# A nanobody against a DUF3368 domain-containing protein

The binder, a nanobody, covered a surface of a DUF3368 domain-containing protein where an exposed loop met several helices, with hydrophobic side chains bordered by lysines and arginines. All structures and outcomes described here came from computation rather than experiment.

Target sequence: MISNTSPLILLSKLGKLAILKDLFNNITISKEVQEEVITPNRADAQTIQEAINQNWIKVKESKTKKDLGLGKGENSVILLAHEKKDTLIIDDAAGVKMARSLGIPILRTTSVFFLALKKNLINKEQTIKLLNKLIEEGYYIAPKHYTRLLDKLREK

Starting nanobody: EVQLVESGGGLVQPGGSLRLSCAASGSISRFGFMAWYRQAPGKGRELVAGIRPKMPPDYADSVKGRFTISRDNAKNTLYLQMNSLRPEDTAVYYCAFSRDYLGDYDDDKYWGQGTLVTVSS

In silico complex, binder last:
């Protein structure tokens, strides 16, 4: 499982970074994503740095250095996910479109909460609260997709 | 493009067994989510069982312990072993493929034409 910058920052701000460890045991990021998450010297950066120090967030470098026309972090993790034949946690529409065109399976930050719900790591009420907090942090979600997420919460 | 072809449906008595197959072709080297859905007459399409890489299979509560989903990577075939069949299992069964790990996006989701399962005493 490979992650872009924004899923890490968002989950850390919500106090839920450890959900990724509980779901996947470890995740991989690029050096470029590591730089993006630690450079601002924010409180969420310290939580992510601790996860790197504990070796459940692993830092790797892609061998391919192709320019995909994306942000530095996104470009690097798309190449890494392609090389490692792994799934990518990514939210940005341009990055998602690029990952899909390369046949890379994707997971969005909102989907992390639904997987956690399915694994009984969180309940339905906690899932709703986390989705609302994510939106409050400026996460954009299309109305059509938000409706689907609400429908999934009504399923048993 | 992804193409899915279901087979193995038929008429079976209550308590019987069937094995459904879904042959997948096209751009299928990796998947996020593969699943069996079913649709009874006059009802909506519902998830029966699904698989994701590196996670245990999901099952609808109504089929847990009776149905088993599996995939043969070498043959690019998804299976549904259905045991202890009941009349309420009567439906058209559909195979689905998505690169989305959760399977939420319709524009990245592919469907077969379906195979009919009839469970009748």
């Amino acid at each position: 499982m490979i992650s872009n910058t924004s899923p890490l920052i968002l989950l850390s701000k919500l106090g839920k970074l450890a959900i990724l460890k509980d779901l996947f045991n470890n995740i991989t990021i690029s050096k470029e994503v590591q730089e993006e998450v630690i450079t601002p010297n924010r409180a969420d950066a310290q939580t992510i740095q601790e996860a790197i120090n504990q070796n459940w967030i692993k830092v790797k470098e892609s061998k391919t250095k192709k320019d995909l026309g994306l942000g530095k972090g996104e470009n690097s993790v798309i190449l890494l996910a392609h090389e490692k034949k792994d799934t990518l946690i990514i939210d940005d529409a341009a990055g998602v479109k690029m990952a899909r065109s390369l046949g890379i399976p994707i997971l969005r930050t909102t989907s992390v909460f639904f997987l956690a719900l399915k694994k009984n790591l969180i309940n339905k009420e906690q899932t709703i609260k986390l989705l609302n907090k994510l939106i409050e942090e400026g996460y954009y979600i299309a109305p059509k997709h938000y409706t689907r997420l609400l429908d999934k919460l009504r399923e048993k | 493009e992804v193409q899915l072809v279901e087979s193995g449906g038929g008429l079976v008595q209550p308590g019987g067994s069937l094995r459904l197959s879904c042959a997948a072709s096209g751009s299928i080297s990796r998947f996020g989510f593969m699943a069996w859905y079913r649709q009874a007459p006059g009802k909506g399409r519902e998830l029966v069982a699904g698989i994701r890489p590196k996670m245990p299979p999901d099952y609808a509560d109504s089929v847990k312990g009776r149905f088993t989903i599996s995939r043969d990577n070498a043959k690019n075939t998804l299976y549904l072993q259905m045991n202890s069949l009941r009349p309420e299992d009567t439906a058209v069964y559909y195979c689905a493929f998505s690169r989305d790990y959760l399977g939420d996006y319709d524009d990245d989701k592919y469907w077969g034409q379906g195979t009919l399962v009839t469970v009748s005493s």

Numbering runs sequentially along each chain, not by an antibody scheme. Substitutions refer to the binder, and each variant was compared with the parent sequence, the best design up to that point.

## M55->F/R99->Y

The M55->F/R99->Y variant showed better predicted binding and became the parent sequence. In CDR2, phenylalanine kept methionine's packing against target L115 and K119 and also reached F24. In CDR3, tyrosine preserved the backbone hydrogen bond to target I106 and added packing against R100. Broader nonpolar contact and less positive charge near a basic surface may both have helped, but neither substitution was isolated.

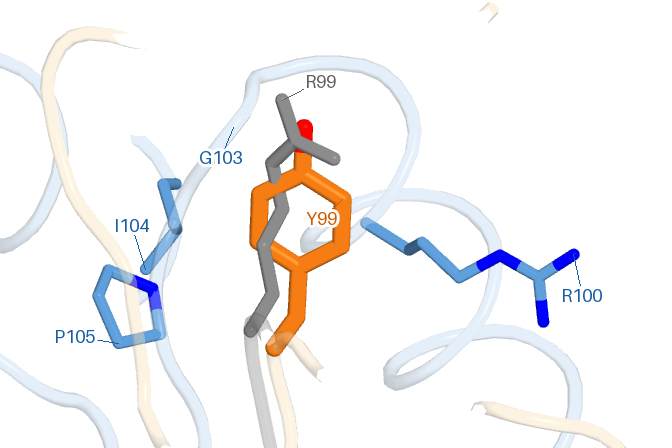
R99->Y beside target R100, G103, I104 and P105, with the old side chain gray, the new one orange and target residues blue. In every panel, a dashed line is a polar contact in that particular model; the discussion ignores those that don't recur across predictions.

## R52->T/Y105->F

The binder bearing R52->T/Y105->F underperformed the parent sequence in the predictions. Threonine removed a positive charge near target K118 but made no stable contact. CDR3 residue 105 left target R108 for R148, L149 and K152, keeping H145. Binder R30 lost its hold on target K85, and binder D106 its salt bridge to R148, possibly outweighing the new packing.

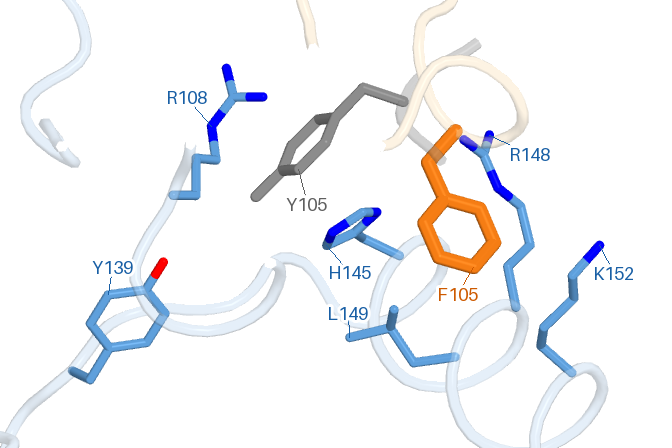
Y105->F with target R108, Y139, H145, R148, L149 and K152.

## R52->K/D106->E

Once R52->K/D106->E was introduced, the nanobody became a weaker binder in the model. Lysine retained the positive charge and packed against target L115. The longer glutamate only grazed target R148, where aspartate had formed a salt bridge, suggesting that reach mattered as well as charge.

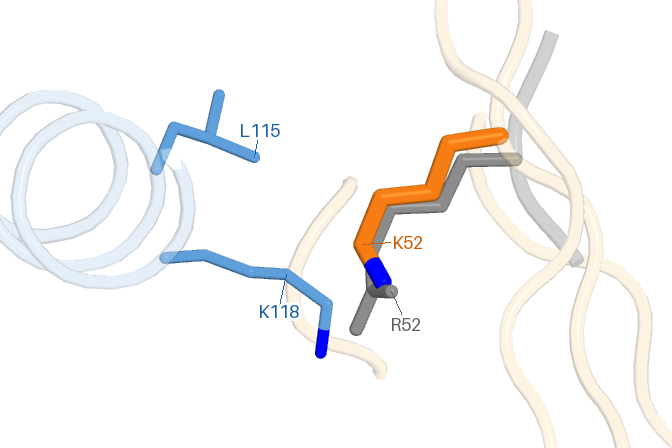
R52->K with target L115 and K118.

## D58->S/Y99->W

Relative to the parent sequence, D58->S/Y99->W made the predicted interaction neither stronger nor weaker, and it was not kept. Serine gave up the CDR2 salt bridge to target K118, while tryptophan reproduced tyrosine's contacts. Either that bridge contributed little, or other changes compensated, such as new packing of binder Y105 against target F114, L149 and K152.

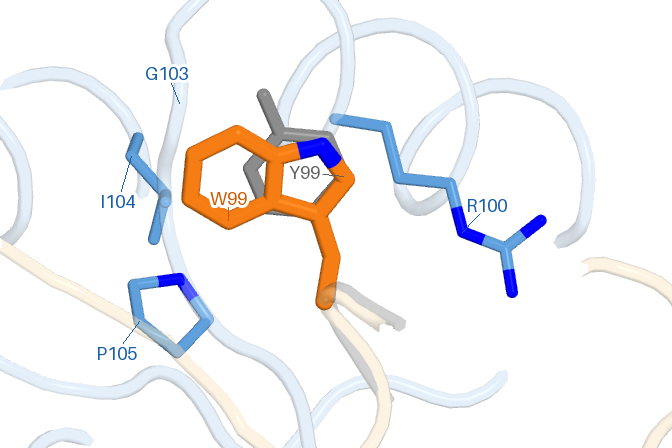
Y99->W with target R100, G103, I104 and P105.

## D106->Q/D108->G

The D106->Q/D108->G variant showed poorer predicted binding. These CDR3 aspartates had paired with target arginines, D106 with R148 and D108 with R100 and R108. Glutamine found no lasting partner, and glycine scarcely reached R100. Removing negative charge opposite this basic rim was the likely cost.

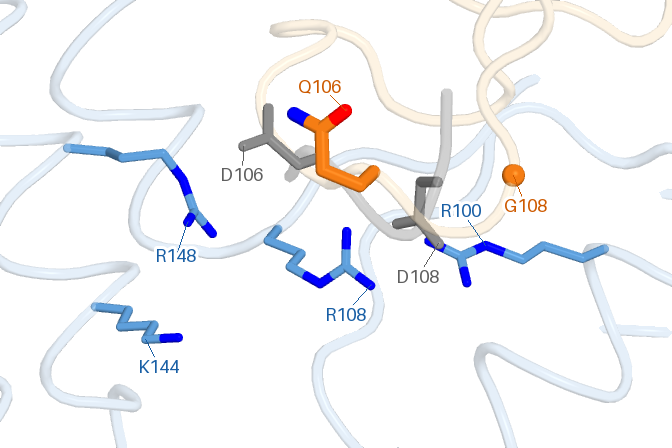
D108->G and D106->Q with target R100, R108, K144 and R148.

## R30->F/D104->L

The binder bearing R30->F/D104->L was predicted to underperform the parent sequence. In CDR1, phenylalanine still packed against target K85 and P105 but could not replace arginine's hydrogen bonds to the backbone of K85 and D86. In CDR3, leucine kept aspartate's contacts and added target F114. The lost hydrogen bonds were the more visible explanation, although leucine was not tested alone.

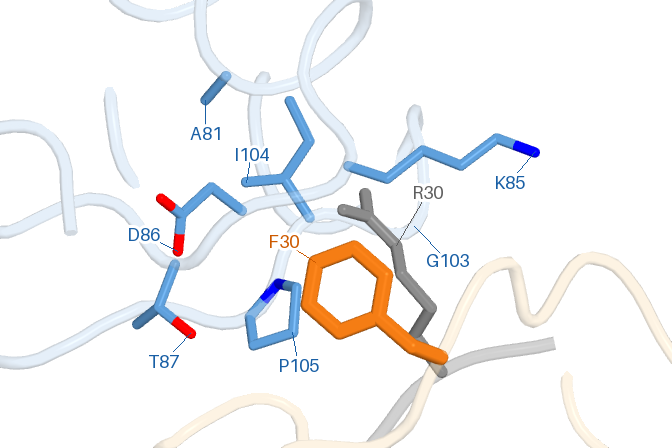
R30->F with target A81, K85, D86, T87, G103, I104 and P105.

## K54->G

With K54->G introduced, the nanobody became a much weaker binder in the model. This CDR2 lysine had no stable target contact in the parent sequence, so direct contacts did not explain the drop. The pose shifted, binder R30 left target K85, and binder Y101 lost its backbone hydrogen bond to I106. Glycine may have loosened the loop.

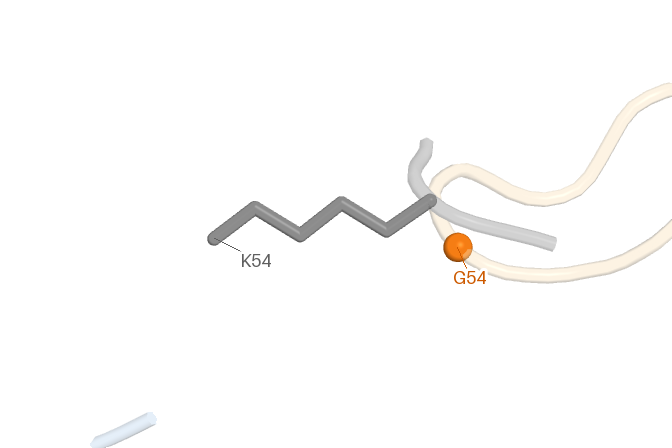
K54->G, with no target residue close enough to be drawn.

## F55->D/D58->E

Relative to the parent sequence, F55->D/D58->E made the predicted interaction weaker. Glutamate maintained the salt bridge to target K118, but aspartate abandoned phenylalanine's packing against F24 and L115 and only brushed K119. Despite the nearby lysines, this patch appeared to suit a nonpolar side chain.

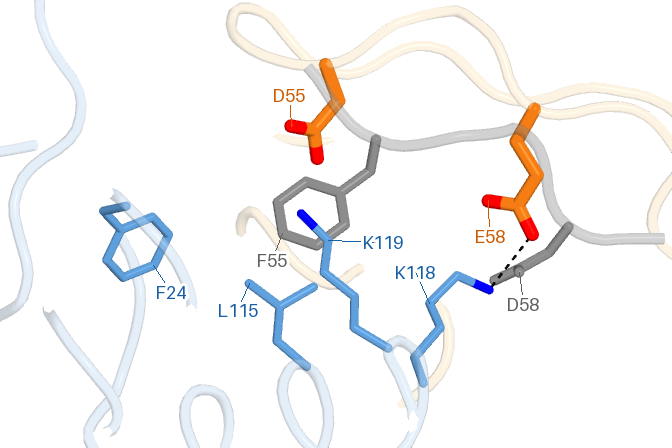
F55->D and D58->E with target F24, L115, K118 and K119.

## F31->L

The F31->L variant showed poorer computed binding. Both side chains made only marginal contact with target P105, yet binder D104 and D106 lost their bonds to target R148, and binder Y105 left R108. The CDR1 ring may have supported the shape of CDR3.

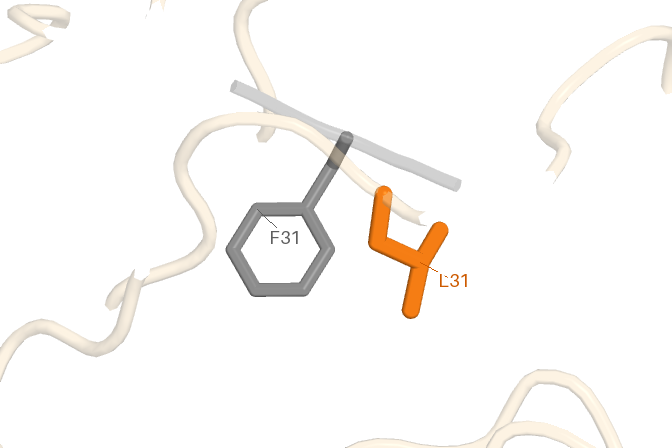
F31->L, with no target residue near enough to be shown.

## F55->M/Y99->E

The binder bearing F55->M/Y99->E performed like the parent sequence in the predictions and was not adopted. Methionine packed against target F24 but lost L115 and K119. Glutamate gained a salt bridge to target R100 while the backbone bond to I106 disappeared. The pose shifted, and gains and losses apparently balanced.

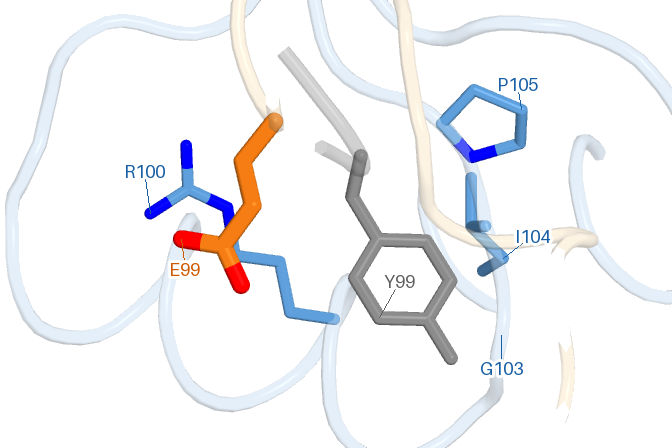
Y99->E with target R100, G103, I104 and P105.

## Y101->Q/Y105->T

Once Y101->Q/Y105->T was introduced, the nanobody was predicted to be a far weaker binder and could not be placed reliably on the target. Binder Y101 had packed against target L107 and L115 and hydrogen-bonded to the I106 backbone, while Y105 had rested on R108 and H145. Smaller polar side chains probably could not fill the space left by these rings.

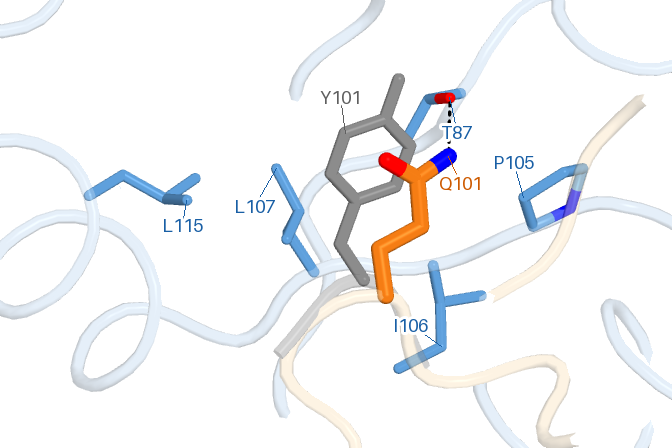
Y101->Q with target T87, P105, I106, L107 and L115.

## D100->T/Y105->F

Relative to the parent sequence, D100->T/Y105->F made the predicted interaction much weaker, leaving the binding geometry uncertain. In CDR3, D100 had packed against target I106 and formed a salt bridge with R108, which neutral threonine could not do. Y105->F had earlier been compatible with a defined pose, so suspicion fell mainly on the missing aspartate.

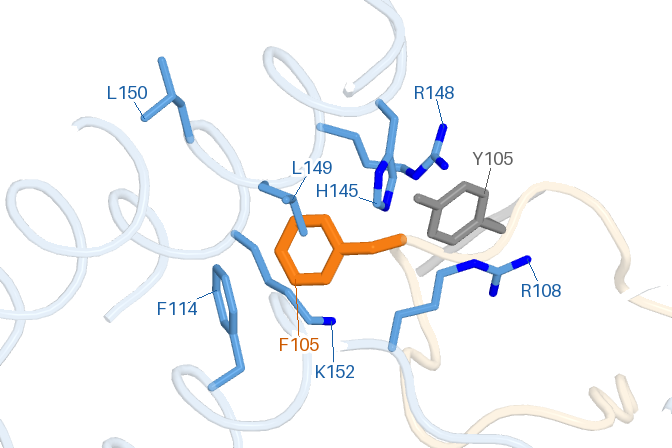
Y105->F, laid onto the parent's pose, with target R108, F114, H145, R148, L149, L150 and K152.

## Y99->M/Y105->F

The Y99->M/Y105->F variant showed better predicted binding and became the parent sequence. Flexible methionine kept tyrosine's contacts and extended along the target loop to I104 and P105. Phenylalanine again moved from target R108 to R148, L149 and K152. Binder D106 switched its salt bridge to target R100, and binder D108 lost its bridges. Added packing plausibly outweighed that loss, although Y105->F had also appeared in poorer variants and could not be credited alone.

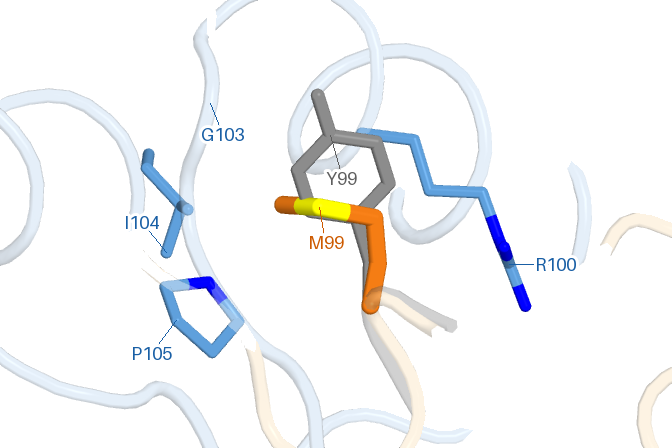
Y99->M with target R100, G103, I104 and P105.

## G32->N/D100->M

The binder bearing G32->N/D100->M greatly underperformed the parent sequence in the predictions, with no dependable pose. Methionine removed the charge that paired with target R108, again implicating D100. Asparagine might also have crowded CDR1, where glycine had lain at the edge of target P105.

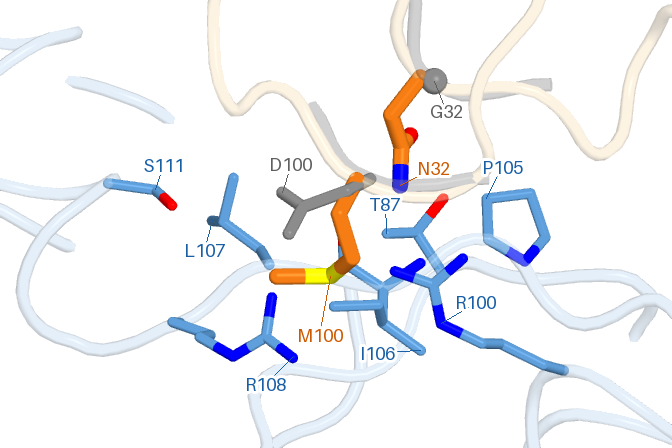
D100->M and G32->N, laid onto the parent's pose, with target T87, R100, P105, I106, L107, R108 and S111.

## D104->Y

Once D104->Y was introduced, the nanobody became a tighter binder in the model, and the substitution was kept. Aspartate had formed a salt bridge with target K152. Tyrosine instead packed against F114, K118 and K152, and hydrogen-bonded to K118 and, through its backbone, to R148. A ring with a polar tip seemed well suited to this mixture of aromatic surface and lysines.

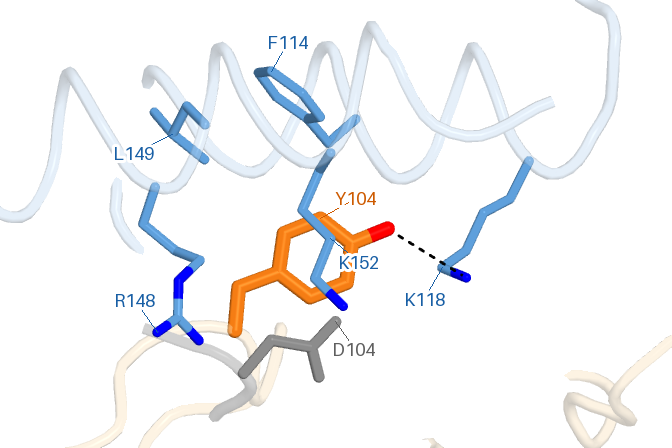
D104->Y with target F114, K118, R148, L149 and K152.

## The resulting design

The best design carried M55->F/R99->M/D104->Y/Y105->F. It was predicted to bind far better than the starting nanobody, with a confidently modelled interface.

Final sequence: EVQLVESGGGLVQPGGSLRLSCAASGSISRFGFMAWYRQAPGKGRELVAGIRPKFPPDYADSVKGRFTISRDNAKNTLYLQMNSLRPEDTAVYYCAFSMDYLGYFDDDKYWGQGTLVTVSS

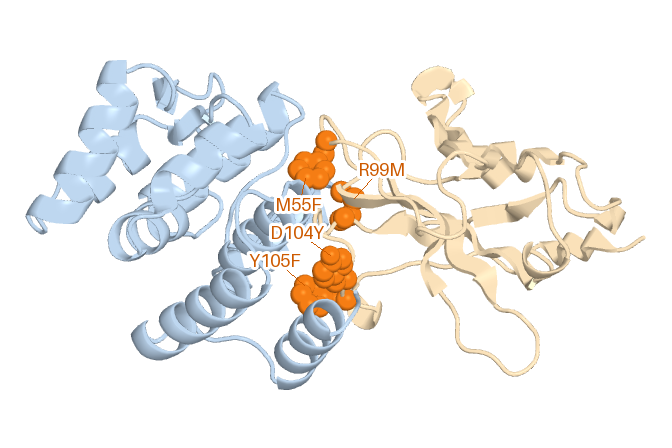
The final complex, with the target pale blue, the binder pale orange and side chains that differ from the start as orange spheres.

## What the predictions favored

The predictions favored a CDR3 that paired with the backbone of target I106 through binder residues 99 and 101 and covered the neighboring hydrophobic surface. Binder Y101 lay against target L107 and L115, and L102 against F114 and L115. The best combination added methionine at 99 along the target loop, tyrosine at 104 between F114 and the lysines, phenylalanine at 105 against L149, and a nonpolar residue at CDR2 position 55.

Around this core, the model preferred aspartates facing target arginines, especially binder D100 opposite R108, with D106 and D108 along the rim. Binder R30 supplied hydrogen bonding to the target backbone.

Changes to avoid, mostly inferred from paired substitutions, were neutralizing D100, placing small polar residues at 101 and 105, and putting a charge at 55. Binder K54 and F31 were also worth retaining, since replacing either alone weakened predicted binding despite their minimal contact with the target.